Q: The target is a MarR family DNA-binding transcriptional regulator from Desulfobacterales: MSDSHFVYKLSVIRKLAFSFLEEEMARAGVKDLPPSFGDILYIVHTKGPVAVKDIAAHSYKDKSTVSTIIHQLEKKGYVQKEPDPDDGRKVRVTLTETAATHMESMARISAGLKEKLFQDMSREERDILFLLMDKIERNLKRS

The starting design is a 91-residue minibinder: DEDDDEEYRELAEALRALINRLQRAISDGDPEAAAEIYEELKESNREFFEFVDDNDVENEEVDELLDAYVETEDNYEEFMADALAALAEAQ

In silico complex, binder last:
Amino acid sequence: MSDSHFVYKLSVIRKLAFSFLEEEMARAGVKDLPPSFGDILYIVHTKGPVAVKDIAAHSYKDKSTVSTIIHQLEKKGYVQKEPDPDDGRKVRVTLTETAATHMESMARISAGLKEKLFQDMSREERDILFLLMDKIERNLKRS
Amino acid sequence: DEDDDEEYRELAEALRALINRLQRAISDGDPEAAAEIYEELKESNREFFEFVDDNDVENEEVDELLDAYVETEDNYEEFMADALAALAEAQ
Repeated sequence: MSDSHFVYKLSVIRKLAFSFLEEEMARAGVKDLPPSFGDILYIVHTKGPVAVKDIAAHSYKDKSTVSTIIHQLEKKGYVQKEPDPDDGRKVRVTLTETAATHMESMARISAGLKEKLFQDMSREERDILFLLMDKIERNLKRS
Repeated sequence: DEDDDEEYRELAEALRALINRLQRAISDGDPEAAAEIYEELKESNREFFEFVDDNDVENEEVDELLDAYVETEDNYEEFMADALAALAEAQ
């Protein structure tokens, strides 16, 4: 297998992982959410209460797209906006109780994917894999 | 007000047209056209979202367009990733 197959293999792995996640999300009743909604919900879950600009800084999406997603998530009942206690002109985003329940299901689904991905790998093999992936990422970030 | 109704309609029509154009470029397998349309689409959505947010416009069409924008952006990202992988495989 030539080195050029590496990028193709990554694309295949990504598609298979996403298929697994979509299937498990549907079983948990969280269908009809685009992948980017899940990413934004995860950021709010881990960092909330959090400002929209900080959500944008933690994602690879421009601020306008993040604002659109937050707007739609609020309308769907997954997040809410609260005035910033330090500056009443700013708002912070938090999860609703309904979304918090879904995030626990999503955490179980994410753990299931992780178990499936690294099945039959030793701890040492996983550590080496992540080290090599980090090196590749650094090479691609260099101009 | 009638000026606001006209501006809303113009922004909504522009956004919907760009969503459709990008979906067609993706369906046609044309990553260069898709990339150009995507840049226009981002600006169109920014203008539409600012208008509906600033004016508290809430209706089924707004929901539909904003959901379609996010879905189309997700599809675009996947399409471009696949196109890049295919080019690398052909090397």

How does it sit?

A: Every structure and outcome here is computed, and none is measured. The binder's third helix lies along the target, with Leu66 and Val70 against the patch around target Thr68 and Ile69, and acidic side chains meeting target lysines. Its far end reaches target His5, Val7 and Tyr8. From the second helix, binder Phe49 rests against target Ser67, Thr68 and His71.

Q: The first step combines F49W, D67W, E78Q and A85M in the binder. What happens?

A: Predicted binding is far weaker, so the starting design stays. The model cannot place this binder reliably, leaving its new contacts unknown. Tryptophan may crowd the site of binder Phe49 and cannot reproduce Asp67's salt bridge to target Lys76, but no single swap can be blamed.

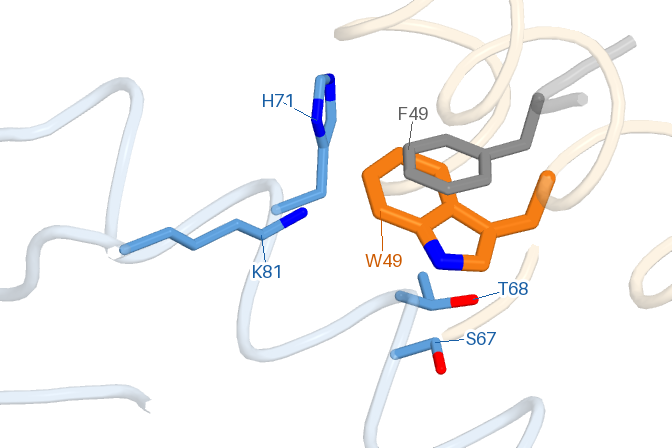
F49W beside target Ser67, Thr68, His71 and Lys81, with the old side chain gray, the new one orange and target residues blue. The close-ups each come from a single predicted structure, whose polar contacts are dashed; the text counts only contacts that most of the models share.

Q: What about E73Y?

A: It strengthens predicted binding and gives the best design so far. Midway along the third helix, Glu73 forms a salt bridge with target Lys61, whereas tyrosine lies against both Lys61 and Thr65. Binder Asp74 and Glu77 also lose their bridges to that lysine, while Asp74 gains contact with target Pro35. Covering this surface with a ring seems worth more than pairing charges.

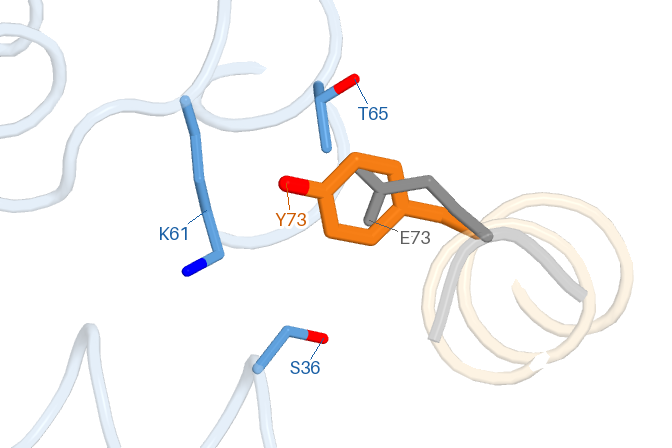
E73Y with target Ser36, Lys61 and Thr65.

Q: With Tyr73 carried forward, how does L66A fare?

A: Predicted binding is weaker, and leucine stays. Alanine still meets target Gln72 but no longer reaches Thr68, and binder Phe49 loses target Ser67 and His71. New hydrogen bonds nearby apparently do not make up for the lost packing.

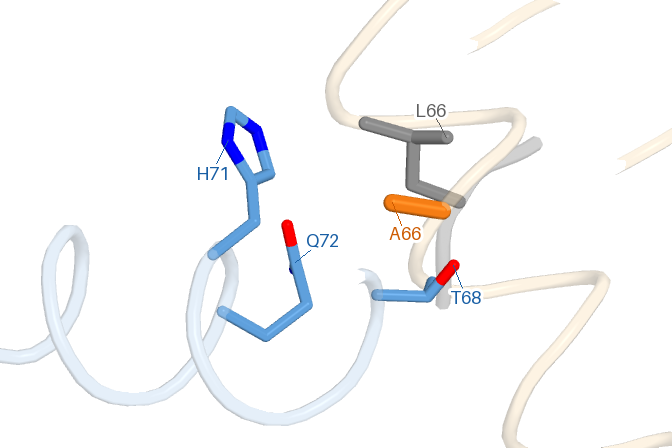
L66A with target Thr68, His71 and Gln72.

Q: And L66A together with E89R?

A: The pair also weakens predicted binding and is dropped. Near the binder's end, residue 89 trades target His5 for Tyr8. The losses around binder Ala66 and Phe49 recur, which could mask any effect of the arginine.

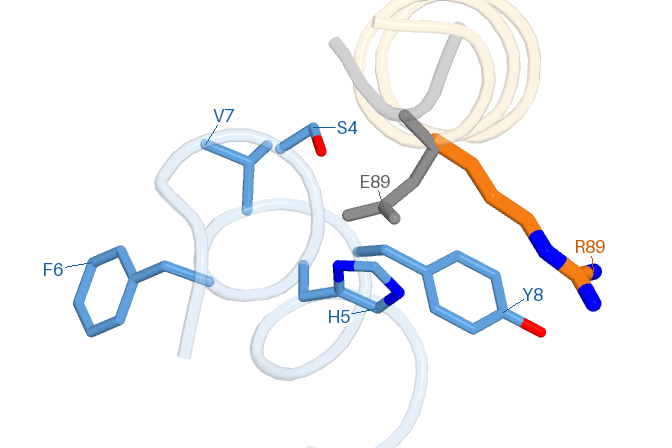
E89R beside target Ser4 through Tyr8.

Q: What do K42L and A81F do?

A: Predicted binding is about the same, so neither is kept. On the second helix, residue 42 only grazes target Asp62 and Ser64 in either form. On the third, Phe81 reaches target Ser11 and Arg14, where alanine has no lasting contact, yet this brings no evident gain.

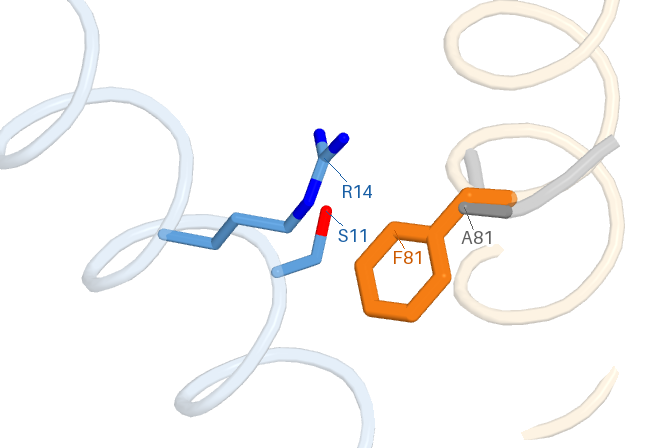
A81F with target Ser11 and Arg14.

Q: How about D67E?

A: This swap makes predicted binding weaker and is set aside. Binder Asp67 hydrogen-bonds to target Gln72 and pairs with Lys76, while glutamate merely brushes Gln72. The charge is the same, so the extra carbon probably carries it out of position.

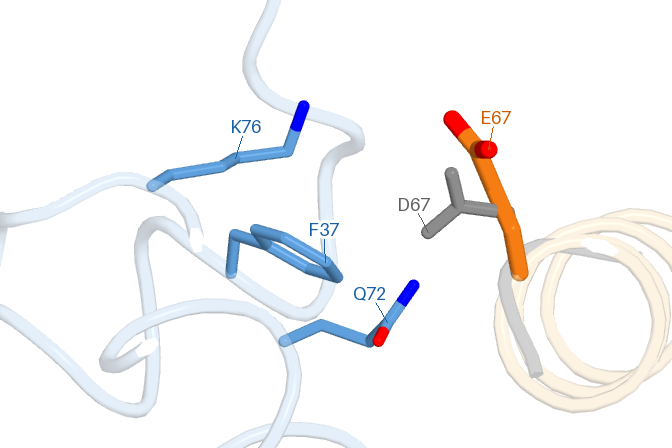
D67E with target Phe37, Gln72 and Lys76.

Q: What comes of K42Q with L66T?

A: Predicted binding is far weaker, and both are discarded. Gln42 gains hydrogen bonds to target Asp62 and Ser64, and Thr66 adds target His71 to leucine's contacts. However, binder Phe49 loses target Ser67, and binder Asp67 loses its salt bridge. Small, polar threonine may fill leucine's space poorly, though the contacts do not explain so large a drop.

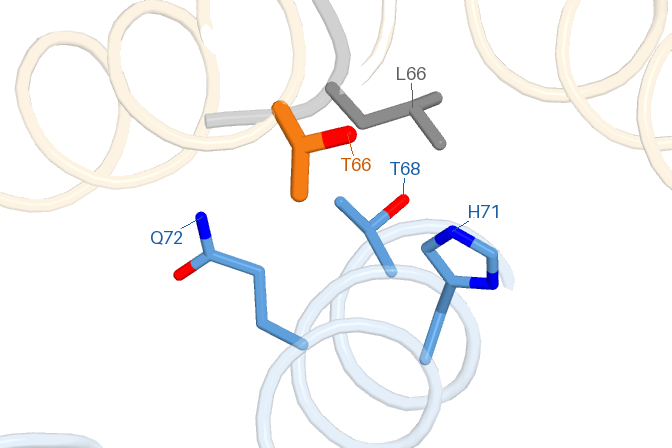
L66T with target Thr68, His71 and Gln72.

Q: And A88G, near the end of the third helix?

A: Predicted binding hardly moves, and alanine stays. Ala88 touches target Val7, while glycine only skims Tyr8, suggesting that the methyl group contributes little.

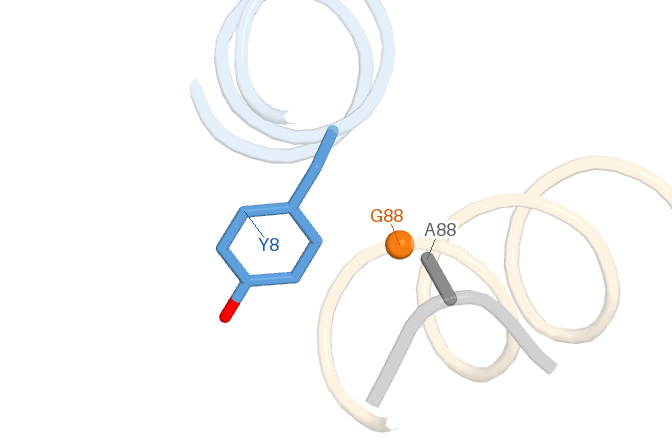
A88G near target Tyr8, with the old binder laid onto the new pose.

Q: What happens with V70T, A81F, A88D and E89R together?

A: Predicted binding is stronger, and all four enter the best design so far. Thr70 keeps valine's contacts with target Phe37 and Ile69 and adds Thr68. Phe81 covers target Leu10, Ser11 and Arg14, and Arg89 moves from target His5 to Tyr8. Asp88 hydrogen-bonds to the backbone of target Phe6, Val7 and Tyr8. These begin a helix, where free NH groups suit a carboxylate, so capping is a plausible contributor, although no swap is isolated. Meanwhile, binder Asp67 loses its bridge to target Lys76.

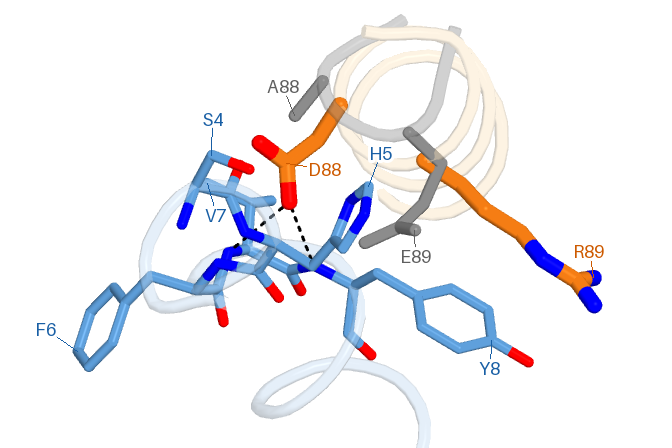
A88D and E89R beside target Ser4 through Tyr8.

Q: What does D67E do on this background?

A: It leaves predicted binding essentially level and is not kept. Residue 67 again loses its hydrogen bond to target Gln72, but binder Thr70 and the Leu66 backbone take up that partner. With the salt bridge already gone, there may also be less to lose.

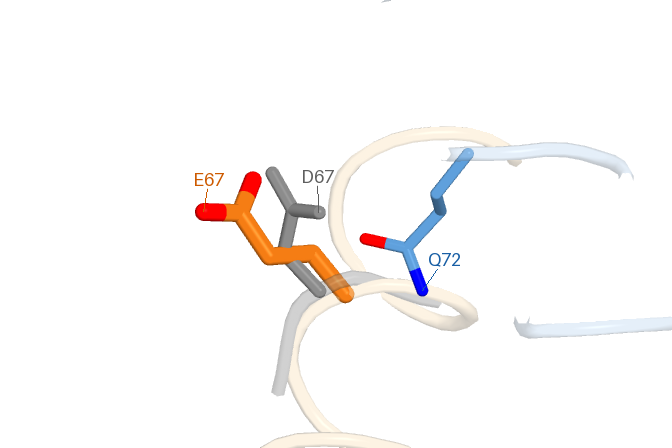
D67E with target Gln72.

Q: How do N45T, F49H, D63Q and R89H fare?

A: They make predicted binding far weaker, and none stays. Thr45 lacks asparagine's hydrogen bonds to target Ser64 and Thr68, and Gln63 gives up the salt bridge to target Lys75. His49 hydrogen-bonds to target Thr68 in place of phenylalanine's packing there, while His89 keeps target Tyr8 and adds His5. The lost polar links and the less hydrophobic ring at 49 could each matter.

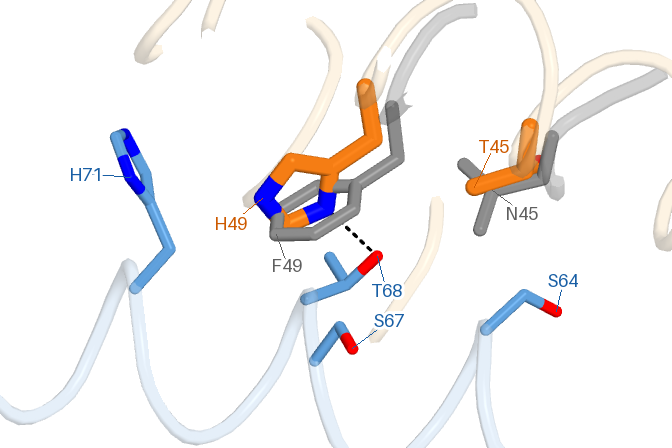
F49H and N45T with target Ser64, Ser67, Thr68 and His71.

Q: What about D63N, Y73D, E78Q and D88E?

A: Predicted binding is much weaker, so the set is dropped. No dependable arrangement of the complex emerges. The swaps remove the charge facing target Lys75 and the ring against Ser36, Lys61 and Thr65, and they lengthen the capping side chain. Binder Glu78 has little contact to lose, but the effects cannot be separated.

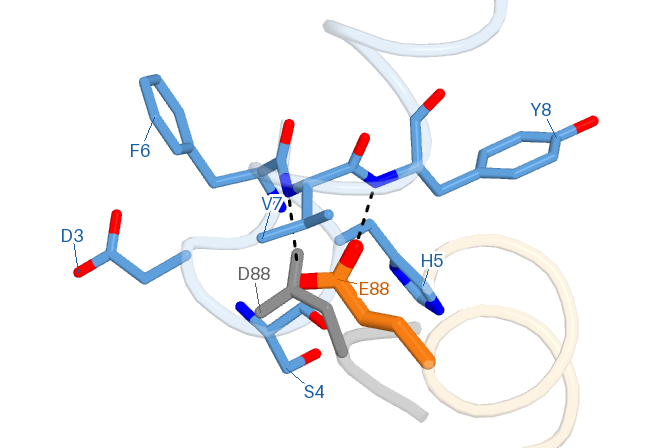
D88E beside target Asp3 through Tyr8.

Q: And D82G alone?

A: There is no clear change in predicted binding, and Asp82 remains. Glycine loses the salt bridge to target Lys15 and offers nothing steady instead. That pair seems dispensable, perhaps because water competes for both charges.

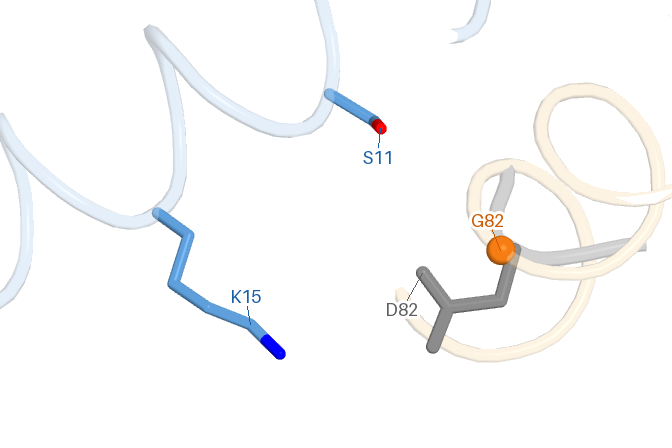
D82G with target Ser11 and Lys15.

Q: What follows from L84E with A85V?

A: Far weaker predicted binding follows, and neither is kept. Leu84 rests against target Val7, which glutamate scarcely reaches, and Val85 adds target Ser11 to alanine's contact with Tyr8. Binder Phe81 loses target Leu10, and binder Asp88 loses target His5 and its bond to the Phe6 backbone. Added charge, added bulk or both may unseat this end of the helix.

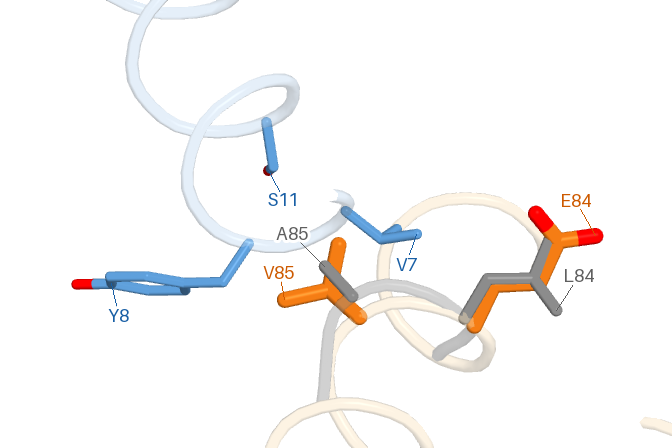
A85V and L84E with target Val7, Tyr8 and Ser11.

Q: How does F81L compare?

A: Predicted binding is similar, and phenylalanine stays. Leucine retains target Arg14 but gives up Leu10 and Ser11, so the ring's wider reach appears unnecessary.

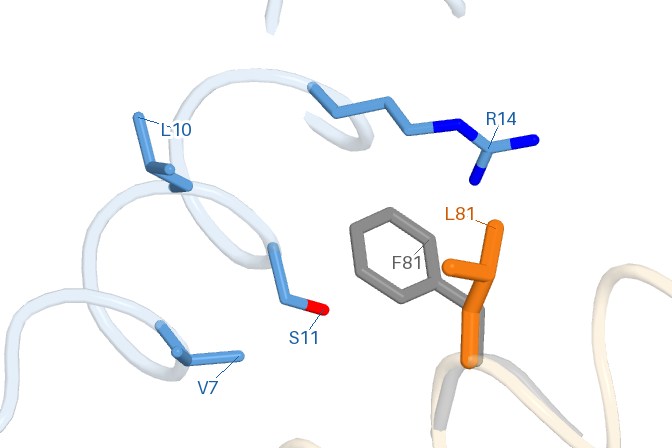
F81L with target Val7, Leu10, Ser11 and Arg14.

Q: And R89K?

A: Predicted binding holds about steady, with arginine retained. Both long, positive side chains lie against target Tyr8, which probably makes them interchangeable here.

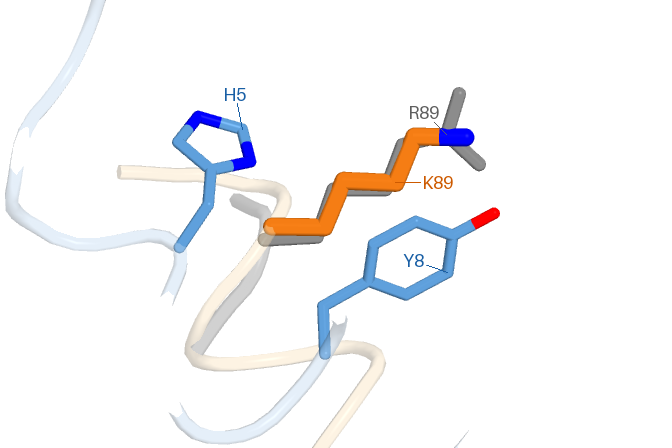
R89K with target His5 and Tyr8.

Q: What do E58D and A85G do?

A: They give stronger predicted binding, and both are kept. In a binder loop, Asp58 preserves glutamate's salt bridge to target Lys75. Ala85 sits against target Tyr8, whereas glycine makes only glancing contact with Val7, Tyr8 and Ser11. Less bulk might let the helix settle, but the contacts do not explain the gain.

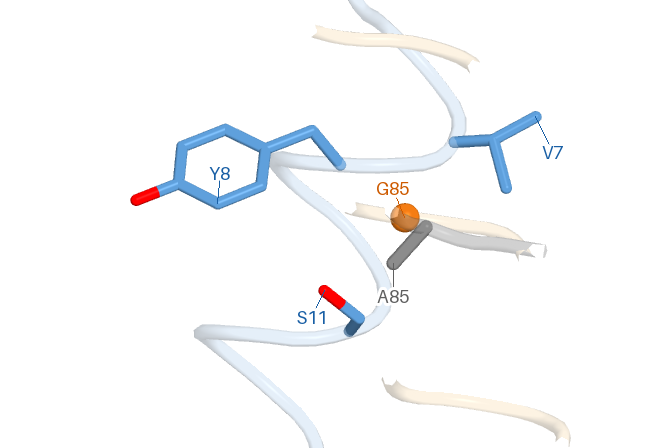
A85G with target Val7, Tyr8 and Ser11.

Q: Which design is best overall?

A: The one carrying E58D, V70T, E73Y, A81F, A85G, A88D and E89R, whose predicted binding is far stronger than at the start, with a confidently modelled interface: DEDDDEEYRELAEALRALINRLQRAISDGDPEAAAEIYEELKESNREFFEFVDDNDVDNEEVDELLDAYTETYDNYEEFMFDALGALDRAQ

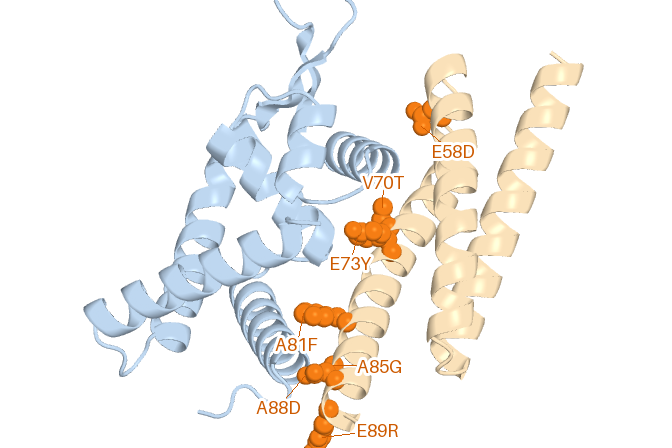
The final complex, with the target pale blue, the binder pale orange and side chains that differ from the start as orange spheres.

Q: What does this target want from a binder?

A: The predictions favor a well-packed center, with binder Leu66 against target Thr68 and Gln72, and binder Tyr73 across target Lys61 and Thr65. Single swaps support both. Grouped swaps suggest keeping binder Phe49's hydrophobic ring, Asn45's hydrogen bond to target Thr68, and acids at binder 58 and 63 facing target Lys75.

At the target's first helix, they favor a capping aspartate at binder 88, a hydrophobic residue at 84 and a very small one at 85, again on grouped evidence. Binder 81 accepts phenylalanine or leucine, 89 accepts arginine or lysine, and 82 can lose its charge.

The predictions argue against shrinking binder Leu66, lengthening Asp67 while it pairs with target Lys76, or using combinations that put tryptophans at binder 49 and 67 or add charge and bulk at 84 and 85.